# Antibody Fv replacements against a Desulfoluna Ner domain

The starting design is an antibody Fv resting on two helices and adjoining loops of its target, a Ner winged helix-turn-helix DNA-binding domain-containing protein from Desulfoluna. Nothing here has been made or assayed; all structures and outcomes are computed.

Target: MTKTSMTKDEIKKDLRAIGLRPIDLAIKAEVSRSMVSHVMAGRYPGSPVRGVIADALKKEPSDIWPPKC

Starting Fv: VH: QVQLQQSAAELARPGASVKMSCKASGYDFSLYNMHWIKQRPGQGLEWIGYIFPGDGDTEYNQKFRDKTTLTADKSSSTAYMQLSSLTSEDSAVYYCARAEIGSGVLKYWGQGTLVTVSA VL: QAVVTQESALTTSPGETVTLTCRSSTGAVATSNFANWVQEKPDHLFTGLIGGTSNRVPGVPARFSGSLIGDKAALTITGAQTEDEAIYFCALIHNYRWVFGGGTKLTVL

Modelled complex:
Amino acid sequence: MTKTSMTKDEIKKDLRAIGLRPIDLAIKAEVSRSMVSHVMAGRYPGSPVRGVIADALKKEPSDIWPPKC
Amino acid sequence: QVQLQQSAAELARPGASVKMSCKASGYDFSLYNMHWIKQRPGQGLEWIGYIFPGDGDTEYNQKFRDKTTLTADKSSSTAYMQLSSLTSEDSAVYYCARAEIGSGVLKYWGQGTLVTVSA
Amino acid sequence: QAVVTQESALTTSPGETVTLTCRSSTGAVATSNFANWVQEKPDHLFTGLIGGTSNRVPGVPARFSGSLIGDKAALTITGAQTEDEAIYFCALIHNYRWVFGGGTKLTVL
């Protein structure tokens, strides 16, 4: 069983389903909205913003961005 | 203090459309998802969808995508739901409910709008 | 499509502890399903009780608690009261969309 990363759109939809917007995460993580957007798009895999997104969705980071190997 | 006041009951013919309203007060209308829920007599609840009034973004239960249109007017703090191509299956009470941020809990509910579809 | 299943009816007595459950056809209910509990009293009086599995709405009596038990979401009423006689719906998020269960009619005798 192989999982692919959630798309940026899927992450946004999951957040919106619980009333959160990317700007809400940017404020919490103290980064720009564009940084949150990049991380949701799969860029910057080492960013602590991944943890902020995962916590908000109540998921493990690996549920959102599965390991490649 | 948060109130959701829904529009009056609707009586309609098959094939017609109805548009109902949900006027919000006591909070910033633009910041919270507004959900719509259907309850048929003697049956449980069906989630129809939500709108985020801040930008008009919507999400629908696929069952209702061709049946419903959700809109919001920020200047009047009013959410709208239009039902099209009505059939007897659409006879129900329809509720608006405001979801809390981060948990999605439907804390506040409108009183419901009864829609009756009859030939 | 996901189906959310609840007991159709449960009976308890004042002062007893009762647990209502909420099961998903897609698998174990997790925190990422954001289980919601809503109470319907007579005359279509709806009140949100719990969201995000366990977050009690301010003003909701402390006897209501939410949790995950096994593969299900659960609403526990510790020390049920006669006014708790109602229908209780759960709702879960599946693929950014909400799904309601069929509701549990709780009778308190």
């Amino acid at each position: 069983m192989t999982k692919t990363s959630m798309t940026k759109d899927e992450i946004k939809k999951d957040l919106r389903a619980i009333g959160l917007r990317p700007i809400d995460l940017a404020i919490k993580a103290e980064v720009s909205r564009s940084m949150v957007s990049h991380v949701m798009a799969g860029r910057y895999p080492g960013s602590p913003v991944r943890g902020v997104i995962a916590d908000a969705l109540k998921k493990e980071p690996s549920d959102i961005w599965p390991p490649k190997c | 203090q948060v109130q959701l006041q829904q529009s009056a009951a609707e009586l309609a013919r098959p094939g017609a459309s109805v548009k109902m309203s949900c006027k919000a007060s006591g909070y910033d209308f633009s910041l919270y998802n507004m959900h719509w829920i259907k309850q048929r007599p003697g049956q449980g609840l069906e989630w129809i969808g939500y709108i985020f009034p801040g930008d008009g973004d919507t999400e629908y239960n696929q069952k209702f995508r061709d049946k419903t249109t959700l809109t919001a007017d920020k200047s009047s703090s009013t959410a709208y739901m239009q039902l099209s191509s009505l059939t007897s299956e659409d006879s129900a009470v329809y509720y608006c409910a405001r979801a809390e941020i981060g948990s999605g809990v439907l804390k506040y509910w409108g009183q419901g709008t009864l829609v009756t579809v009859s030939a | 499509q996901a189906v959310v299943t609840q007991e159709s009816a449960l009976t308890t007595s004042p002062g007893e502890t009762v647990t209502l459950t909420c099961r998903s056809s897609t698998g174990a209910v997790a925190t990422s399903n954001f289980a919601n509990w809503v109470q319907e009293k007579p005359d279509h009086l709806f009140t949100g009780l719990i969201g995000g599995t366990s977050n009690r709405v301010p003003g909701v009596p402390a006897r209501f608690s939410g949790s995950l038990i096994g593969d299900k979401a659960a609403l526990t009423i510790t020390g049920a009261q006669t006014e708790d006689e109602a229908i209780y719906f759960c709702a879960l998020i599946h693929n950014y969309r909400w799904v309601f269960g069929g509701g549990t009619k709780l009778t308190v005798l």

Numbering is sequential along each chain. Heavy-chain CDR-H2 surrounds target R16, and CDR-H3 meets target I18 and L20. Light-chain CDR-L1 lies against target L57, K58 and K59, and CDR-L3 against target K13, D14 and A17. Each mutant is compared with its parent, the best design so far.

## Heavy-chain E100D + light-chain V57A

With E100D + V57A in place, the binder is predicted to fall far behind the parent. Heavy-chain E100 only grazes target I18, and light-chain V57 has no stable contact. These contacts do not explain why the mutant finds no reliable pose.

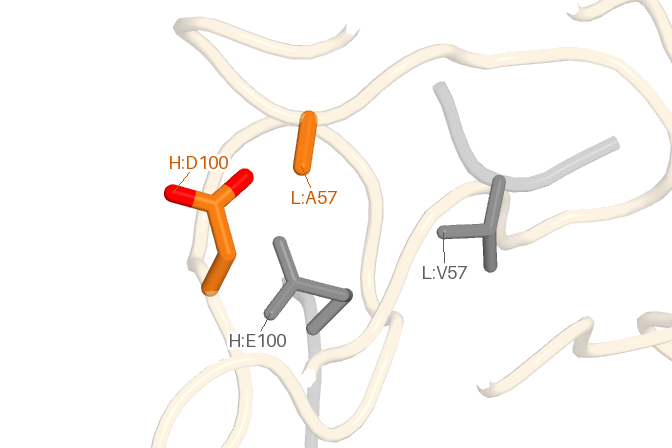
Heavy-chain E100D + light-chain V57A, with old side chains gray and new ones orange; target residues, blue in close-ups, are too distant to appear. Dashes in these pictures mark polar contacts in a single prediction; the text goes by what most predictions agree on, which may be fewer bonds.

## Heavy-chain I101R + G104R

If I101R + G104R is made, the binder is expected to bind much worse. In CDR-H3, I101 packs against target L20 and G104 skims target I18. The mutant docks differently, with R101 on target V31 and S32 and R104 salt-bridged to target E30. Two long cations may fit poorly at the original hydrophobic patch.

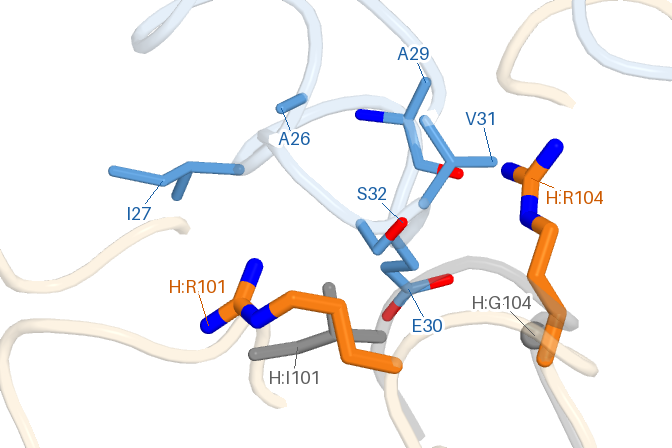
Heavy-chain I101R + G104R near target A29, E30, V31 and S32, with the parent overlaid on the new pose.

## Light-chain T31K + N95K

The predicted effect of T31K + N95K on binding is positive. In CDR-L1, K31 keeps the packing against target K58 but loses threonine's backbone hydrogen bond. In CDR-L3, K95 barely reaches target D14, like N95. Attraction to nearby target acids might help, though no new contact shows it. Both replacements carry forward.

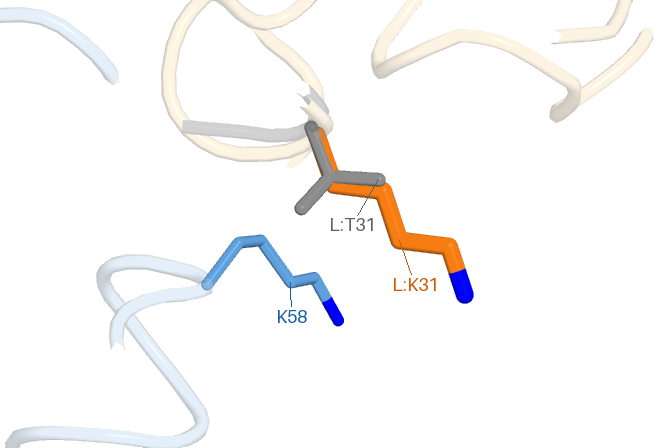
Light-chain T31K beside target K58.

## Light-chain K31L + F34Y

Modelled binding under K31L + F34Y is impaired. L31 still packs against target K58. Y34 keeps phenylalanine's contacts with target I18, L57 and K58 and adds hydrogen bonds to the A56 and L57 backbone. However, heavy-chain I101 loses target L20, so the hydroxyl may be accommodated at a cost elsewhere.

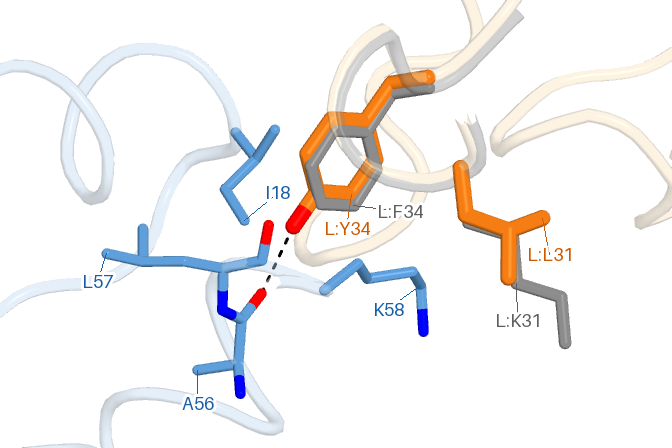
Light-chain K31L + F34Y with target I18, A56, L57 and K58.

## Heavy-chain G102Q + light-chain S32D

The binder bearing G102Q + S32D greatly underperforms the parent in the prediction. Heavy-chain G102 makes a backbone-to-backbone hydrogen bond with target I18, and light-chain S32 lies against target K58 and K59. The mutant has no convincing pose. Aspartate looks suited to lysines, so crowding by glutamine is a plausible but untested cause.

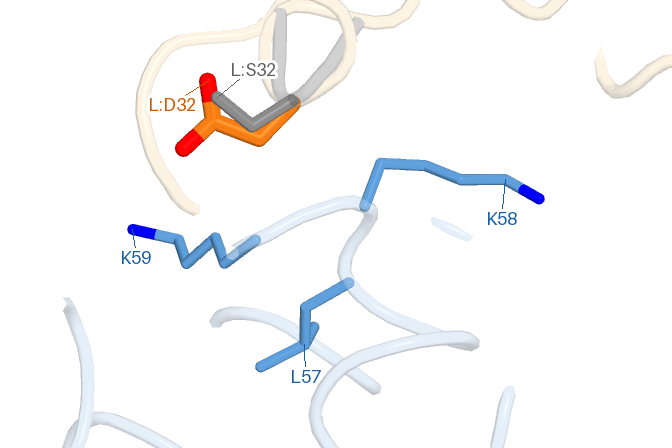
Light-chain S32D overlaid on the parent's pose, near target L57, K58 and K59.

## Light-chain F34V + W98Q

F34V + W98Q is flagged for a possible large loss of predicted affinity. F34 covers target I18, L57 and K58, while W98 only brushes target A17. No dependable pose remains, perhaps because removing both rings strips away hydrophobic surface and loop support.

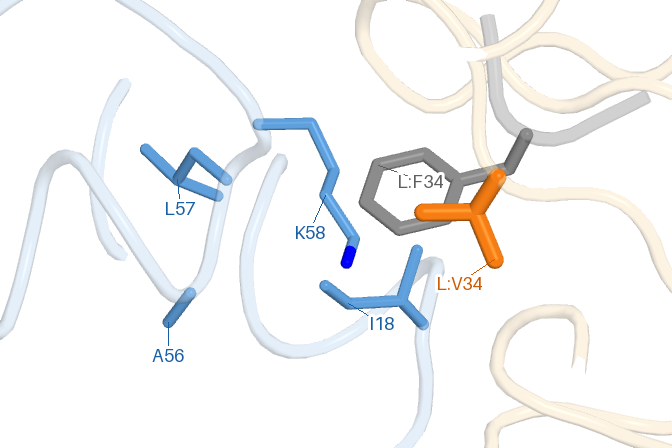
Light-chain F34V with target I18, A56, L57 and K58.

## Heavy-chain D55S + D57R

With D55S + D57R in place, the modelled binder appears far weaker than the parent. Both aspartates form salt bridges with target R16, whereas the mutant cannot be placed with confidence. Removing two acids and adding a cation probably turns attraction into repulsion.

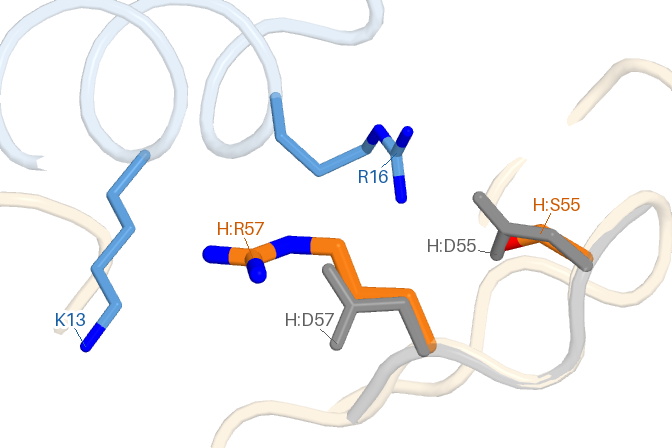
Heavy-chain D55S + D57R overlaid on the parent's pose, near target K13 and R16.

## Heavy-chain Y50R + light-chain S32T

If Y50R + S32T is made, binding is expected to be much worse. Heavy-chain Y50 packs against target R16 and A17, and light-chain S32 against target K58 and K59. The mutant's pose is unresolved. Arginine beside target R16 is the likelier culprit, although threonine's branch could also crowd the interface.

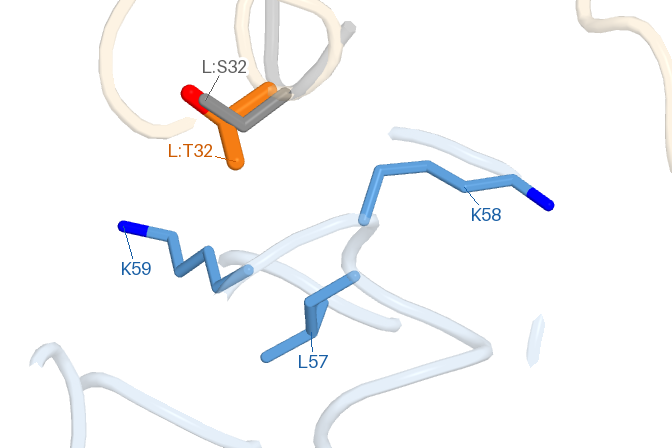
Light-chain S32T overlaid on the parent's pose, near target L57, K58 and K59.

## Light-chain S32K + F34Y

The computed effect of S32K + F34Y on binding is strongly negative. K32 keeps serine's contacts but brings positive charge to target K58 and K59. Y34 hydrogen-bonds to the target A56 backbone and gives up L57. As in the earlier F34Y mutant, heavy-chain I101 loses target L20, suggesting that tyrosine shifts the fit.

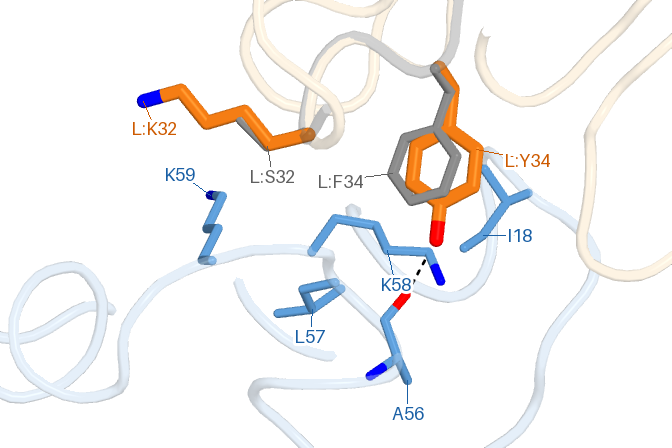
Light-chain S32K + F34Y with target I18, A56, L57, K58 and K59.

## Heavy-chain F52D + light-chain Y96W

Predicted binding under F52D + Y96W is improved. Heavy-chain F52 merely packs against target R16 and R21, while D52 forms salt bridges with both. Light-chain W96 retains target K13 and D14, reaches E10 and hydrogen-bonds to D14 through its backbone. Heavy-chain D57 also gains packing against target R16. Charge pairing and the broader ring may both contribute, and both carry forward.

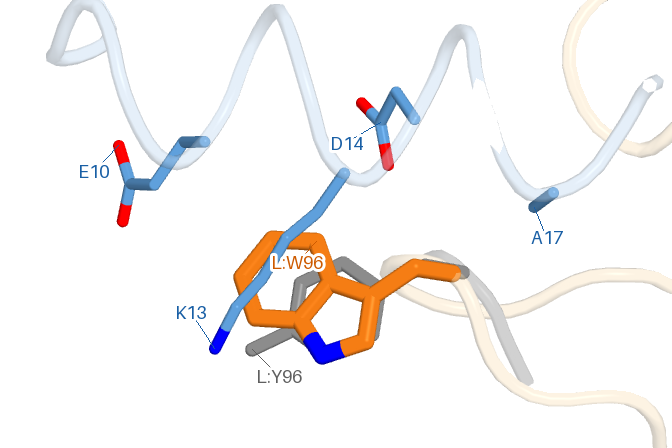
Light-chain Y96W with target E10, K13, D14 and A17.

## Heavy-chain Y50F + S103M

The binder bearing Y50F + S103M is predicted to underperform the parent. Y50 packs against target A17; F50 touches R16 too but lacks a hydroxyl for hydrogen bonding. In CDR-H3, M103 hardly meets target I18, like serine, and heavy-chain I101 loses target L20. Either replacement could be responsible.

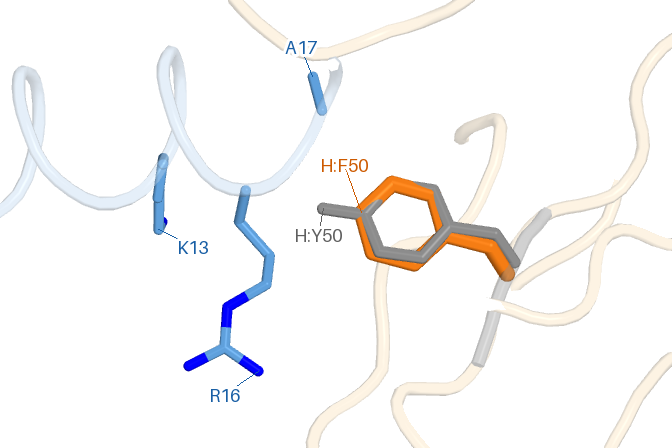
Heavy-chain Y50F with target K13, R16 and A17.

## Light-chain K95N + W96Y

K95N + W96Y is flagged for a possible steep drop in computed affinity. In this parent K95 forms a salt bridge with target E10, whereas N95 only grazes target D14. Y96 retains target K13 but loses tryptophan's contacts with E10 and D14. Restoring these starting residues seems to loosen the hold on the helix.

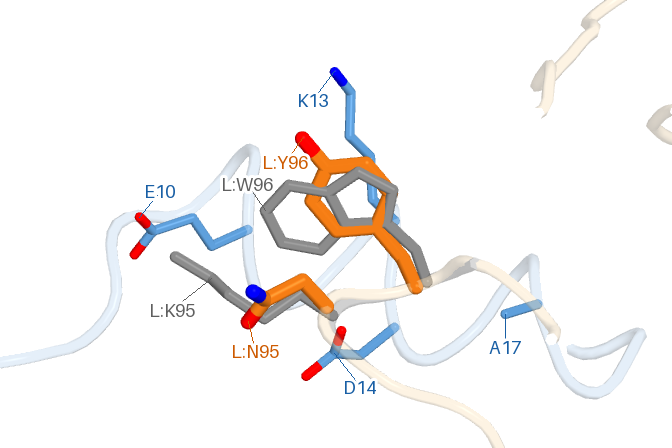
Light-chain K95N + W96Y with target E10, K13, D14 and A17.

## Heavy-chain N33L + G104D

With N33L + G104D in place, the binder is predicted to trail the parent badly. In CDR-H1, N33 hydrogen-bonds to the target R16 backbone, which leucine's side chain cannot do. The Fv relocates: L33 meets target S34 and S37, and position 104 leaves target I18 to hydrogen-bond with R33 and S34. These contacts apparently do not make up for the original site.

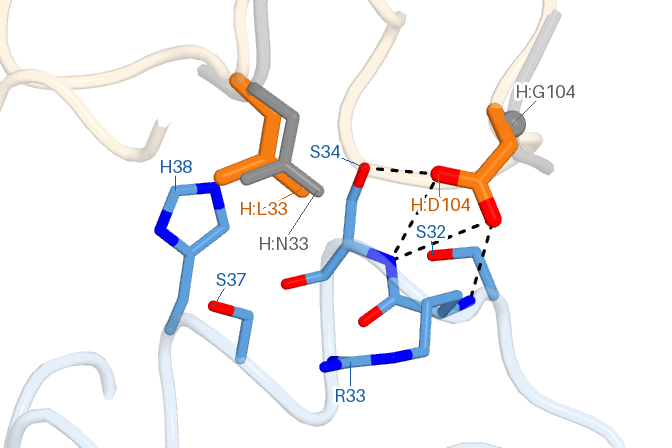
Heavy-chain N33L + G104D near target S32, R33, S34 and S37, with the parent overlaid on the new pose.

## Heavy-chain D52Y + S103K

If D52Y + S103K is made, the binder is expected to bind far less well. Y52 trades the salt bridges to target R16 and R21 for packing against R16 alone, a likely source of the loss. K103, like serine, scarcely touches target I18.

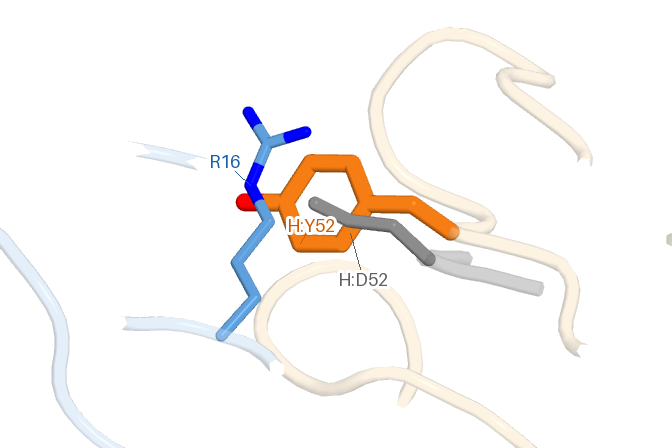
Heavy-chain D52Y beside target R16, with the parent overlaid on the new pose.

## Heavy-chain D57E + S103D

The modelled effect of D57E + S103D on binding is positive. E57 still packs against target R16 but loses the salt bridge, and D103 remains marginal at target I18. The contacts do not explain the gain, though extra negative charge may suit this largely basic surface. Both replacements carry forward.

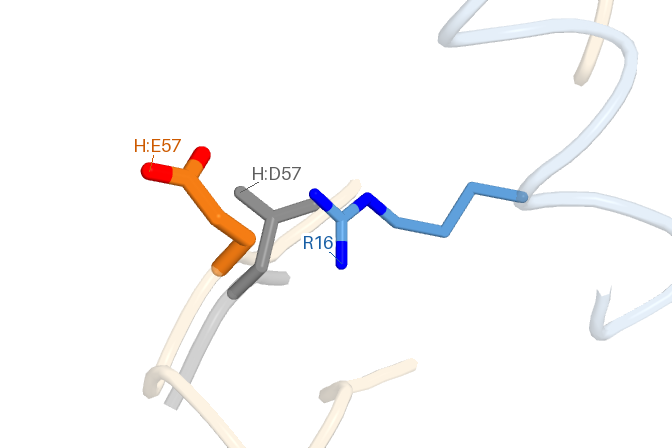
Heavy-chain D57E beside target R16.

## Heavy-chain D52E + D103L

Predicted binding under D52E + D103L is severely impaired. E52 keeps the salt bridge to target R16 but only packs against R21. L103 barely reaches target I18, like aspartate. Light-chain W98 gains a hydrogen bond to the target A17 backbone, which seems not to offset the lost bridge or the lost charge at 103.

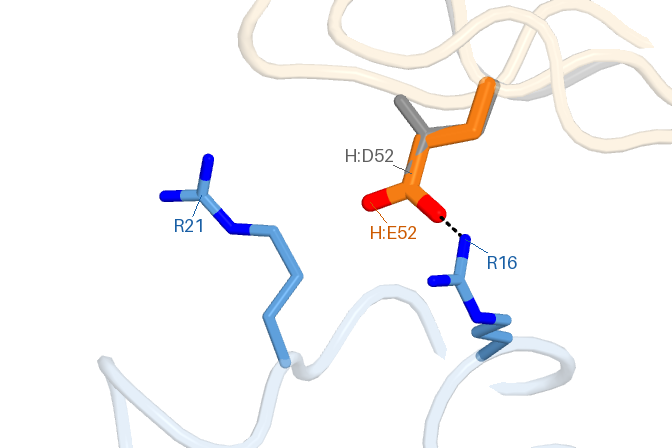
Heavy-chain D52E with target R16 and R21.

## The final design

The best design carries heavy-chain F52D + D57E + S103D and light-chain T31K + N95K + Y96W. It is predicted to bind far better than the start, with a confidently modelled interface.

Final Fv: VH: QVQLQQSAAELARPGASVKMSCKASGYDFSLYNMHWIKQRPGQGLEWIGYIDPGDGETEYNQKFRDKTTLTADKSSSTAYMQLSSLTSEDSAVYYCARAEIGDGVLKYWGQGTLVTVSA VL: QAVVTQESALTTSPGETVTLTCRSSTGAVAKSNFANWVQEKPDHLFTGLIGGTSNRVPGVPARFSGSLIGDKAALTITGAQTEDEAIYFCALIHKWRWVFGGGTKLTVL

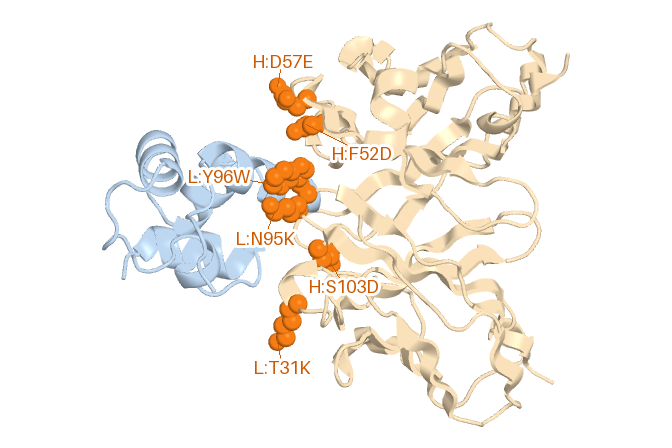
The final complex, with the target pale blue, the binder pale orange and side chains that differ from the start as orange spheres.

## What the target wants

The predictions favor an acidic CDR-H2 around target R16 and R21: heavy-chain D52, short and bridging both arginines, supported by D55 and E57. Heavy-chain N33, Y50 and G102 supply hydrogen bonds to the backbone of target R16, A17 and I18. Aspartate is favored at heavy-chain 103 despite little contact.

On the light chain, they favor hydrophobic F34 over target I18 and L57, I93 against target A17, and the broad W96 ring across target E10, K13 and D14. Small S32 and lysines at 31 and 95 complete the preferred set.

The predictions argue against cations in CDR-H2, large hydrophobic or basic residues at heavy-chain 103, replacing the CDR-H3 glycines, and tyrosine or valine at light-chain 34. Because all replacements come in pairs, each single-position preference remains an inference.